# Mutating a minibinder against a Flavobacteriaceae lipocalin-like protein

The target, a lipocalin-like domain-containing protein: MKVWYCVFTVCLLLGCGSRVDPGALPQLNGYWEIEKVVFPDGSNKTYEVNTSIDFIEIKGQQGFRKKMQPQFDGTFNTSDDAEQFTVISVKNRLIMRYSNADNHWEETLVEITTDHFQVLSEDGVTYHYKRYEPLEMN

The starting 80-residue binder: QELDRSRSFRRDEAERDAQREFLERKARAIVARILAENGDGGGVSRAAIRRYVQEMAPDMPPEKRQQLAAMVLRLLKKRQ

Here is the predicted structure of the unmutated complex.
């Protein structure tokens, strides 16, 4: 029955992409810019430069994430709006669990490297971030 | 309603594409002008960038012009 082999192959493709070592979590520290968003239907949007970036600080498995706007002089505008998160491990997957007073949501960490990280949302959207290098003050 | 707002802190910023796309188009137009007038753009000063932004986006609020100028600088640096 070759049909069920095809189904098995598709499942393997979906399951193989989320091997993030907890030892990589400290690499989430720093500044990040959205690079690409892949929607469940396979379409995507790419971003080359944005007015807003994300700052992440993580200590152990607890952290926060907030928006910042890089300014032309190399400084950042920011607000007090920060999202707290906890990283939990479920069946060898690392999940970022965000919460605020009214609700919570989760993203699965798919990849963390020095220069990129990827998360998969509950809605099946994959977000690709690249590391942002702050503008130099001259 | 409150769920949508809370969930949207990061995702809705990425999905507010129309405003970002407008600024990005302006930034790319300015970069194209800079390259046409200055060759590779590698020696273009921050002061020159501000002048191009003021000339090409004169009606834009100052805060938005700062953001636009930062985008122009970053696009020029990516060509290096």
């Amino acid at each position: 029955m070759k049909v069920w082999y095809c189904v098995f192959t598709v499942c393997l493709l979906l399951g193989c992409g989320s091997r993030v070592d907890p030892g990589a979590l400290p690499q989430l520290n720093g500044y990040w810019e959205i690079e690409k968003v892949v929607f469940p239907d396979g379409s995507n949007k790419t971003y080359e430069v944005n007015t807003s970036i994300d700052f992440i600080e993580i200590k152990g498995q607890q952290g926060f994430r907030k928006k910042m706007q890089p300014q032309f002089d190399g400084t950042f505008n920011t607000s007090d709006d920060a999202e707290q998160f906890t990283v939990i491990s479920v069946k060898n997957r690392l999940i970022m669990r965000y919460s605020n007073a009214d609700n919570h949501w989760e993203e699965t960490l798919v990849e963390i490297t020095t220069d990129h990280f990827q998360v998969l949302s509950e809605d099946g959207v994959t977000y690709h971030y690249k590391r942002y290098e702050p503008l130099e003050m001259n | 309603q409150e769920l949508d707002r809370s969930r949207s802190f990061r995702r809705d910023e990425a999905e507010r594409d129309a405003q970002r796309e407008f600024l990005e188009r302006k930034a790319r137009a300015i970069v194209a002008r800079i390259l046409a007038e200055n060759g590779d753009g590698g020696g273009v000063s921050r002061a020159a960038i501000r002048r191009y932004v003021q000339e090409m986006a004169p009606d834009m609020p100052p805060e938005k012009r700062q953001q636009l100028a930062a985008m122009v600088l970053r696009l020029l640096k990516k060509r290096q």

The site combined target strands bearing Lys45, Tyr47 and Lys67 with loops bearing Glu48 to Thr51, Phe72 and Leu135. Binder helix 1 lay along target Lys45 to Asn50, helices 2 and 3 flanked target Phe72, and helix 3 also reached target Val49. All structures and binding effects here were computed, and none has been tested experimentally.

## Helix 1 and the N-terminal loop

Carrying R20N and E24Y, the first mutant was predicted to bind more strongly than the starting design, and became the running best. On helix 1, Arg20 had rested against target Tyr47 and Asn50, whereas the shorter Asn20 hydrogen-bonded to target Asn50 and Thr51. Glu24 had sat near the like-charged target Glu48; Tyr24 replaced that repulsion with a hydrogen bond and packing. Either mutation could have helped, and the binder also shifted.

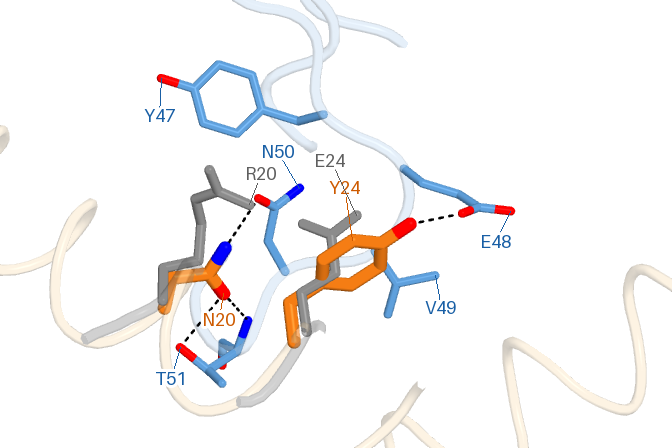
R20N and E24Y beside target Tyr47 to Thr51, with old side chains gray, new ones orange and target residues blue. Each close-up shows one of several predicted models, with close polar atoms joined by dashes; the text goes by what most predictions agree on, which may be fewer bonds.

Predicted binding strength for the R7Y/R16E mutant was higher than for the running best, so both were kept. Loop residue 7 went from no stable contact to grazing target Phe39. Helix 1 residue 16 only brushed target Lys67 before and after, but an acid plausibly suited that lysine better than arginine had.

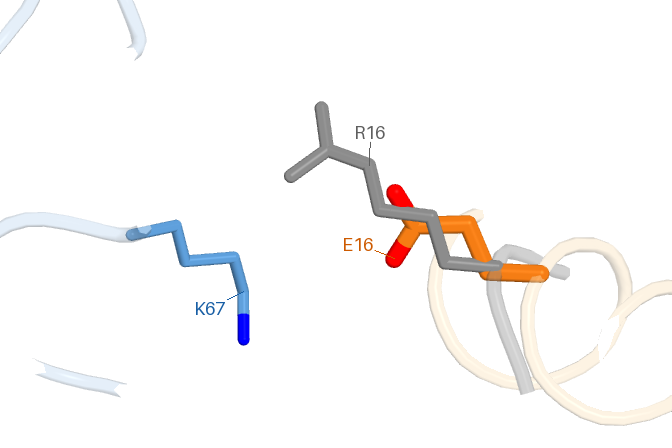
R16E beside target Lys67.

In silico, the R10Y/I49M mutant's affinity declined, and it was dropped. Loop residue Arg10 had no lasting partner by then, and Tyr10 only skimmed target Arg65, Lys67 and Tyr127. On helix 2, Met49 lay against target Phe72 just as Ile49 had. These contacts left the decline unexplained.

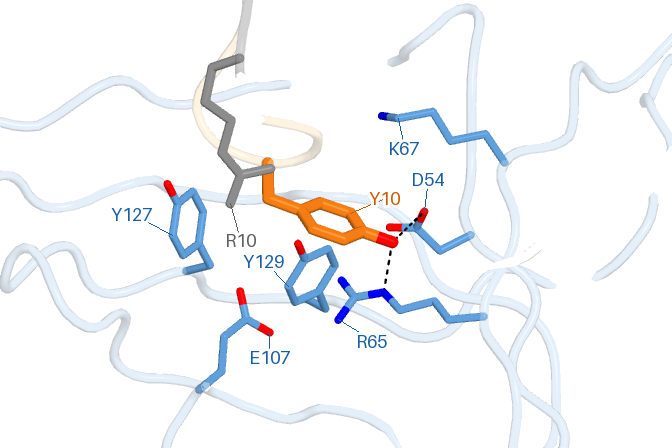
R10Y near target Arg65, Lys67 and Tyr127, with the old binder overlaid on the new pose.

## Helix 3 and the surrounding contacts

The takeaway for Q66F with L73Y was that predicted binding deteriorated. On helix 3, Phe66 lay against target Gln71, Phe72 and Asp73, but gave up Gln66's hydrogen bond to the target Phe72 backbone. Tyr73 kept Leu73's contact with target Phe72 and added target Leu135. The extra aromatic packing may not have repaid the lost bond, and neither mutation was kept.

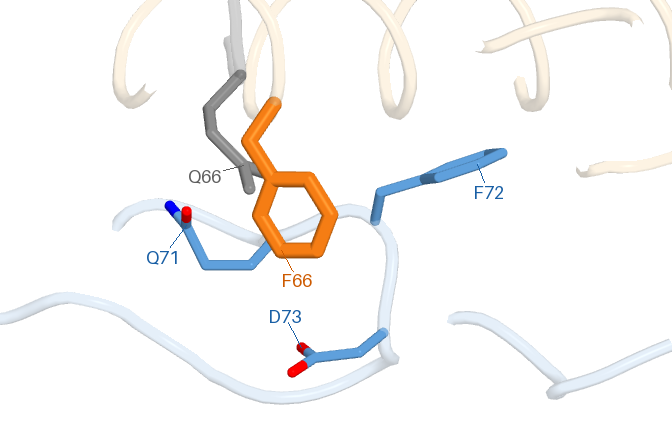
Q66F beside target Gln71, Phe72 and Asp73.

With R28L and M71F, the binder was probably no different in affinity from the running best, which stayed in place. Leu28 lost Arg28's faint contact between helix 1 and target Glu48. On helix 3, Phe71 covered target Val49 and Thr51 as Met71 had, adding target Asn50. The shifted binder lost Gln66's hydrogen bond, perhaps offsetting any gain.

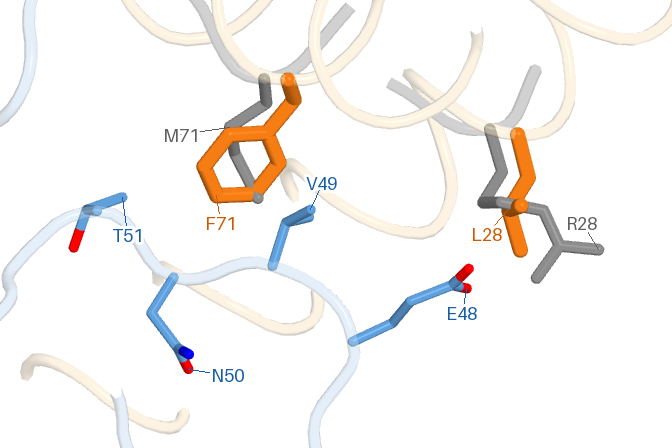
M71F and R28L with target Glu48 to Thr51.

Modelled binding strength for the R11G/A70L mutant was higher, making it the running best. Loop residue 11 had no consistent contact either way. On helix 3, Ala70 had reached only target Phe72, while Leu70 spread across target Pro70, Gln71 and Phe72. Greater nonpolar burial was the likelier cause, though the pose also moved and Tyr24 gained target Val49.

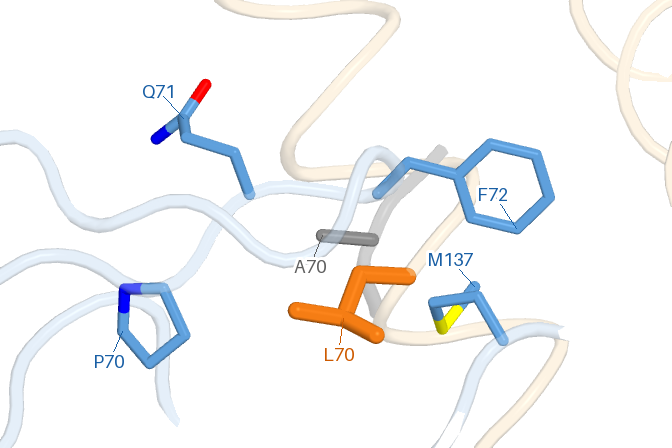
A70L with target Pro70, Gln71, Phe72 and Met137.

Computed affinity for the R10I/L70A mutant declined relative to the running best. Ile10 gained a backbone hydrogen bond to target Lys67, which Arg10 had lacked. Ala70, however, only grazed the patch leucine had covered, and binder Tyr24 and Gln67 lost packing. This supported a role for Leu70, which stayed.

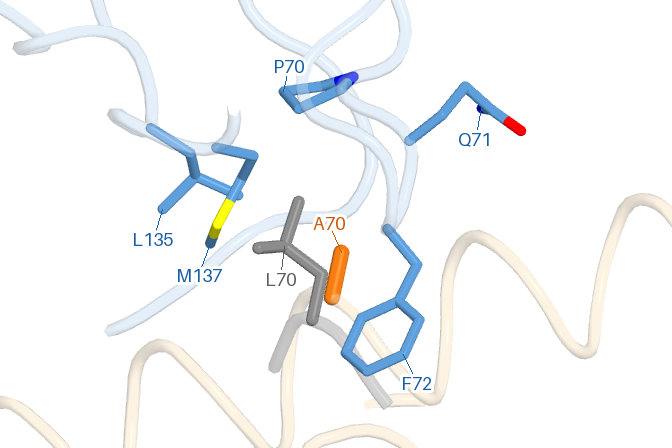
L70A with target Pro70 to Phe72, Leu135 and Met137.

## The interface rim and the target's Glu48 loop

For E2L with E63D, predicted binding held steady, and neither was adopted. Loop residue 2 had no regular partner in either form, and helix 3 residue 63 merely brushed target Gln71 and Asn77 as either acid.

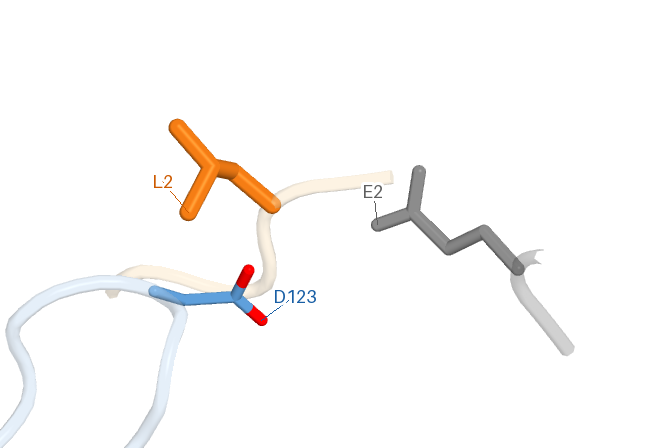
E2L near target Asp123, with the old binder overlaid on the new pose.

Carrying L23E and L75F, the binder was probably far weaker than the running best. On helix 1, Glu23 lost Leu23's light contact with target Thr51. On helix 3, Phe75 met target Glu48 and Val49 as Leu75 had. The binder shifted, however: Asn20 lost target Asn50, and Glu16 lost a salt bridge it had by then formed with target Lys67. Either the new charge or the bulkier ring could have unseated helix 1, and both were discarded.

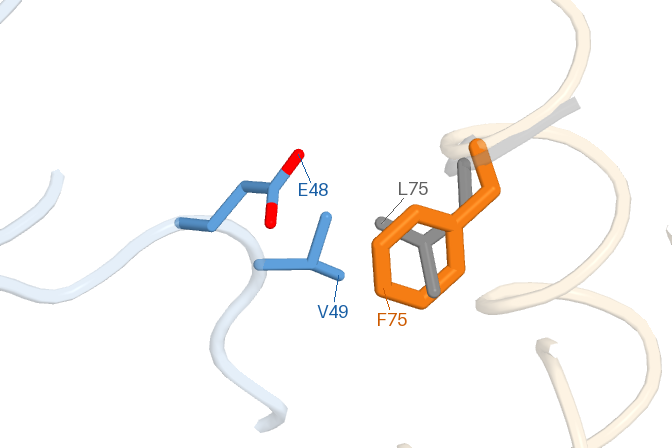
L75F against target Glu48 and Val49.

Binding strength for the F9L/D17E mutant was modelled as level with the running best, which was retained. Loop residue 9 moved from target Glu83 to target Tyr127. On helix 1, Glu17 preserved Asp17's salt bridge to target Lys45 and hydrogen bond to target Tyr47, adding some packing on that ring. Either acid apparently served.

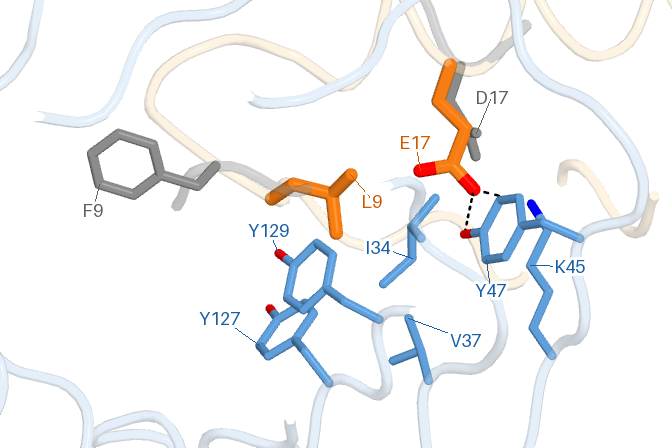
F9L and D17E with target Lys45, Tyr47 and Tyr127, the old binder overlaid on the new pose.

In silico, the R5Y/K78E mutant's affinity fell, and it was set aside. Loop residue 5 made no reliable contact either way. Lys78, on helix 3, had lain against target Glu48 and Val49, despite being near target Lys130. Glu78 lost that packing and put a negative charge beside target Glu48, a plausible cause of the decline.

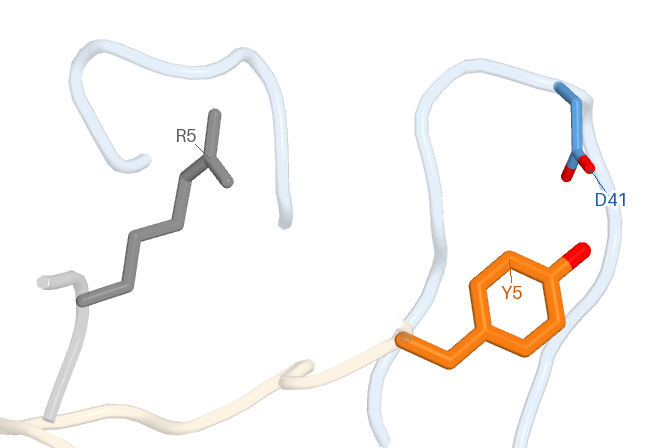
R5Y near target Asp41, with the old binder overlaid on the new pose.

## The polar face of helix 1 and the binder's loop

The prediction for Y7R, E16R, N20R and L70A together was that binding deteriorated sharply. All restored starting residues. Arg7 merely brushed target Trp105, where Tyr7 had been free. Arg16 lost Glu16's bonds to target Ser52 and Lys67. Arg20 forfeited Asn20's hydrogen bonds and approached the like-charged target Lys45, while Ala70 gave up most of leucine's packing. The losses could not be apportioned, and the running best stood.

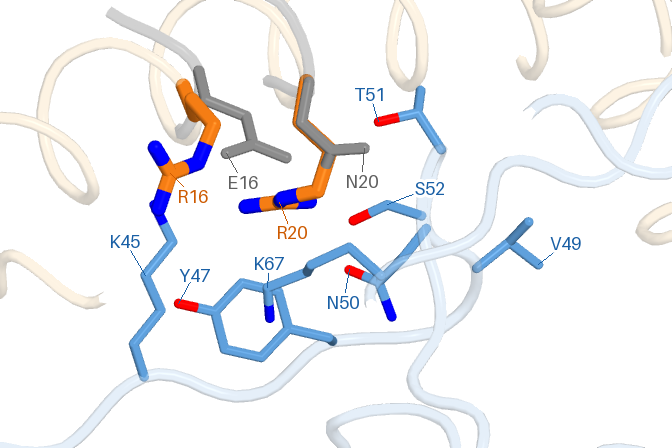
N20R and E16R with target Lys45, Tyr47, Asn50 to Ser52 and Lys67.

With Y7L and N20D, the binder was probably weaker, so neither was kept. Residue 7 remained without a stable partner. Asp20 still hydrogen-bonded to target Thr51, but lost Asn20's bonds to that residue's backbone and to target Asn50; Glu16's salt bridge also disappeared. Aspartate lacks asparagine's hydrogen-donating amide, which may explain the difference.

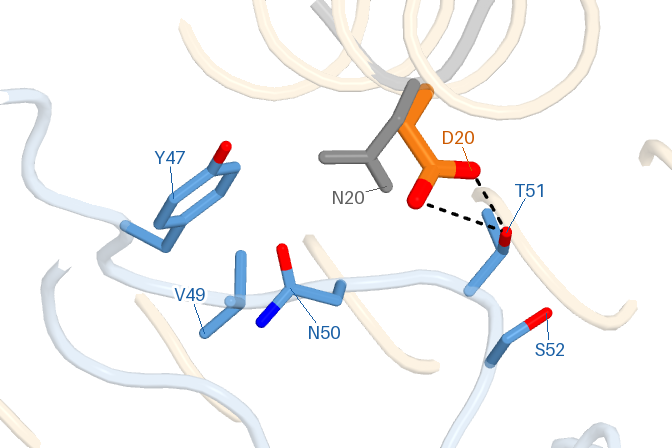
N20D with target Tyr47 and Val49 to Ser52.

Predicted binding strength for the E2I/E63G mutant matched the running best, which carried on unchanged. Residue 2 again found no partner, and Gly63 shed only glutamate's glancing contacts with target Gln71 and Asn77. Both positions appeared peripheral.

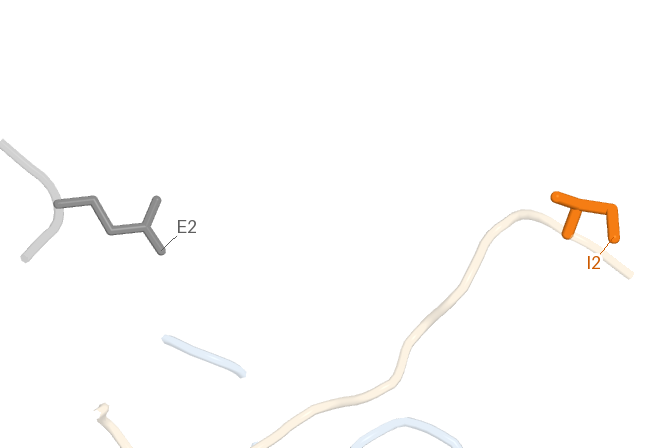
E2I, with the old binder overlaid on the new pose and no target residue close enough to draw.

## Across the helical face

Computed affinity for the L3K/R10I/E21D/Q66S mutant improved, and it became the running best. Loop residues 3 and 10 had no persistent contacts before or after. On helix 1, Asp21 kept Glu21's salt bridge to target Lys45, though not its packing. Ser66 preserved Gln66's hydrogen bond to the target Phe72 backbone and added one to target Gln71. That was a plausible gain, but the pose shifted and no mutation was tested alone.

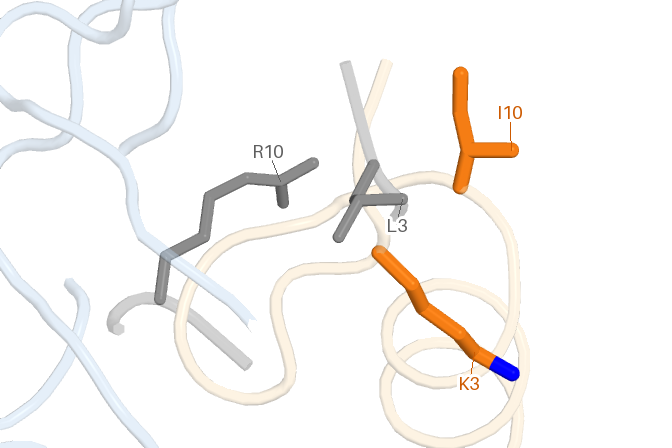
R10I and L3K, with the old binder overlaid on the new pose and no target residue close enough to draw.

The takeaway for L70A with M71L was a large predicted loss of binding. Of Leu70's target partners, Ala70 retained only Gln71. Met71 had spanned target Val49, Asn50 and Thr51, but branched Leu71 reached only the threonine. Binder Asp17 also lost its bonds to target Lys45 and Tyr47, suggesting that helix 3 packing helped seat helix 1. Both mutations were dropped.

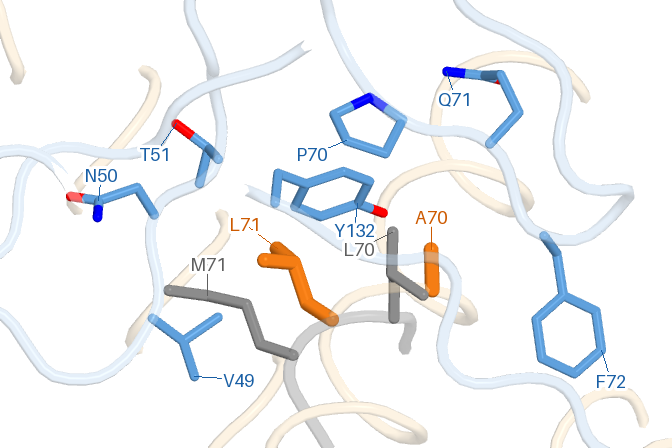
L70A and M71L with target Val49 to Thr51 and Pro70 to Phe72.

Carrying M71D and K78Y, the binder was probably far weaker than the running best, and neither was adopted. Asp71 retained only target Val49, putting a short, charged group where methionine had packed. Tyr78 kept Lys78's contacts with target Glu48 and Val49 without the repulsion from target Lys130, so Asp71 was the likelier cause. The binder moved, and Glu16, Asp17 and Asn20 all lost polar bonds.

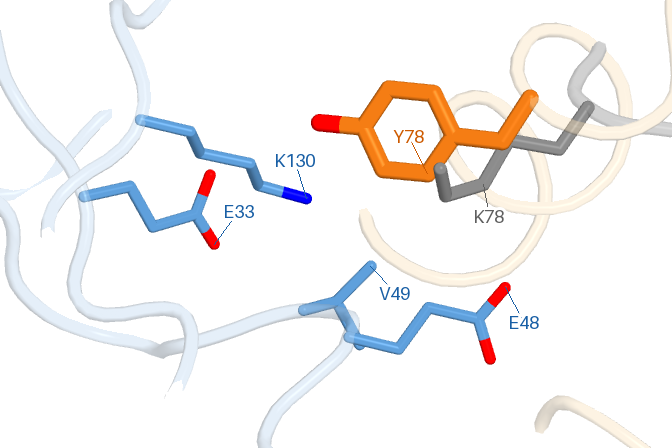
K78Y with target Glu33, Glu48, Val49 and Lys130.

## What this target wants from a binder

The best design overall combined L3K, Y24 from E24Y, R7Y, R10I, R11G, R16E, R20N, E21D, Q66S and A70L. It was predicted to bind far better than the start, with a confidently modelled interface.

Its sequence: QEKDRSYSFIGDEAEEDAQNDFLYRKARAIVARILAENGDGGGVSRAAIRRYVQEMAPDMPPEKRSQLALMVLRLLKKRQ

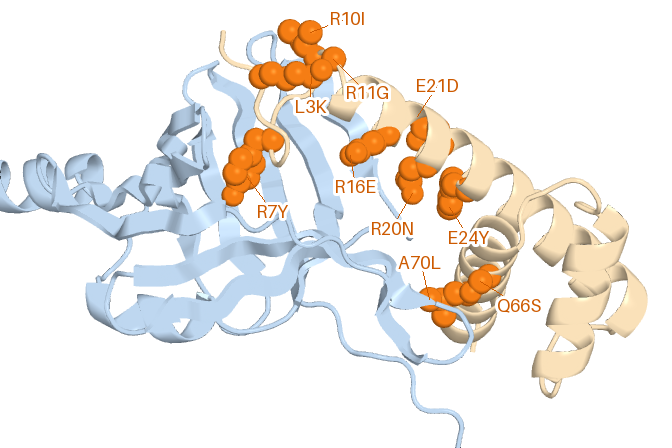
The whole final complex, with the target pale blue, the binder pale orange and side chains that differ from the start as orange spheres.

Since mutations always came in groups, individual preferences remained inferences. On helix 1, the predictions favored acids at 16, 17 and 21 facing target Lys67 and Lys45, asparagine at 20 for target Asn50 and Thr51, and tyrosine at 24 against target Glu48 and Val49.

On helix 3, they favored a small hydrogen-bonding residue at 66, leucine at 70 over target Pro70 to Phe72, and methionine, or possibly phenylalanine, at 71 across target Val49 to Thr51. Binder Arg46, Ile49, Arg50 and Leu73 completed the enclosure of target Phe72, while Arg74 paired with target Glu33, although most of these were never varied.

The predictions argued against arginine at 16 or 20, aspartate at 20, alanine at 70, leucine or aspartate at 71, and glutamate at 78. The pairs Q66F/L73Y, L23E/L75F and R10Y/I49M were also disfavored, whereas positions 2 and 63 tolerated every substitution tried.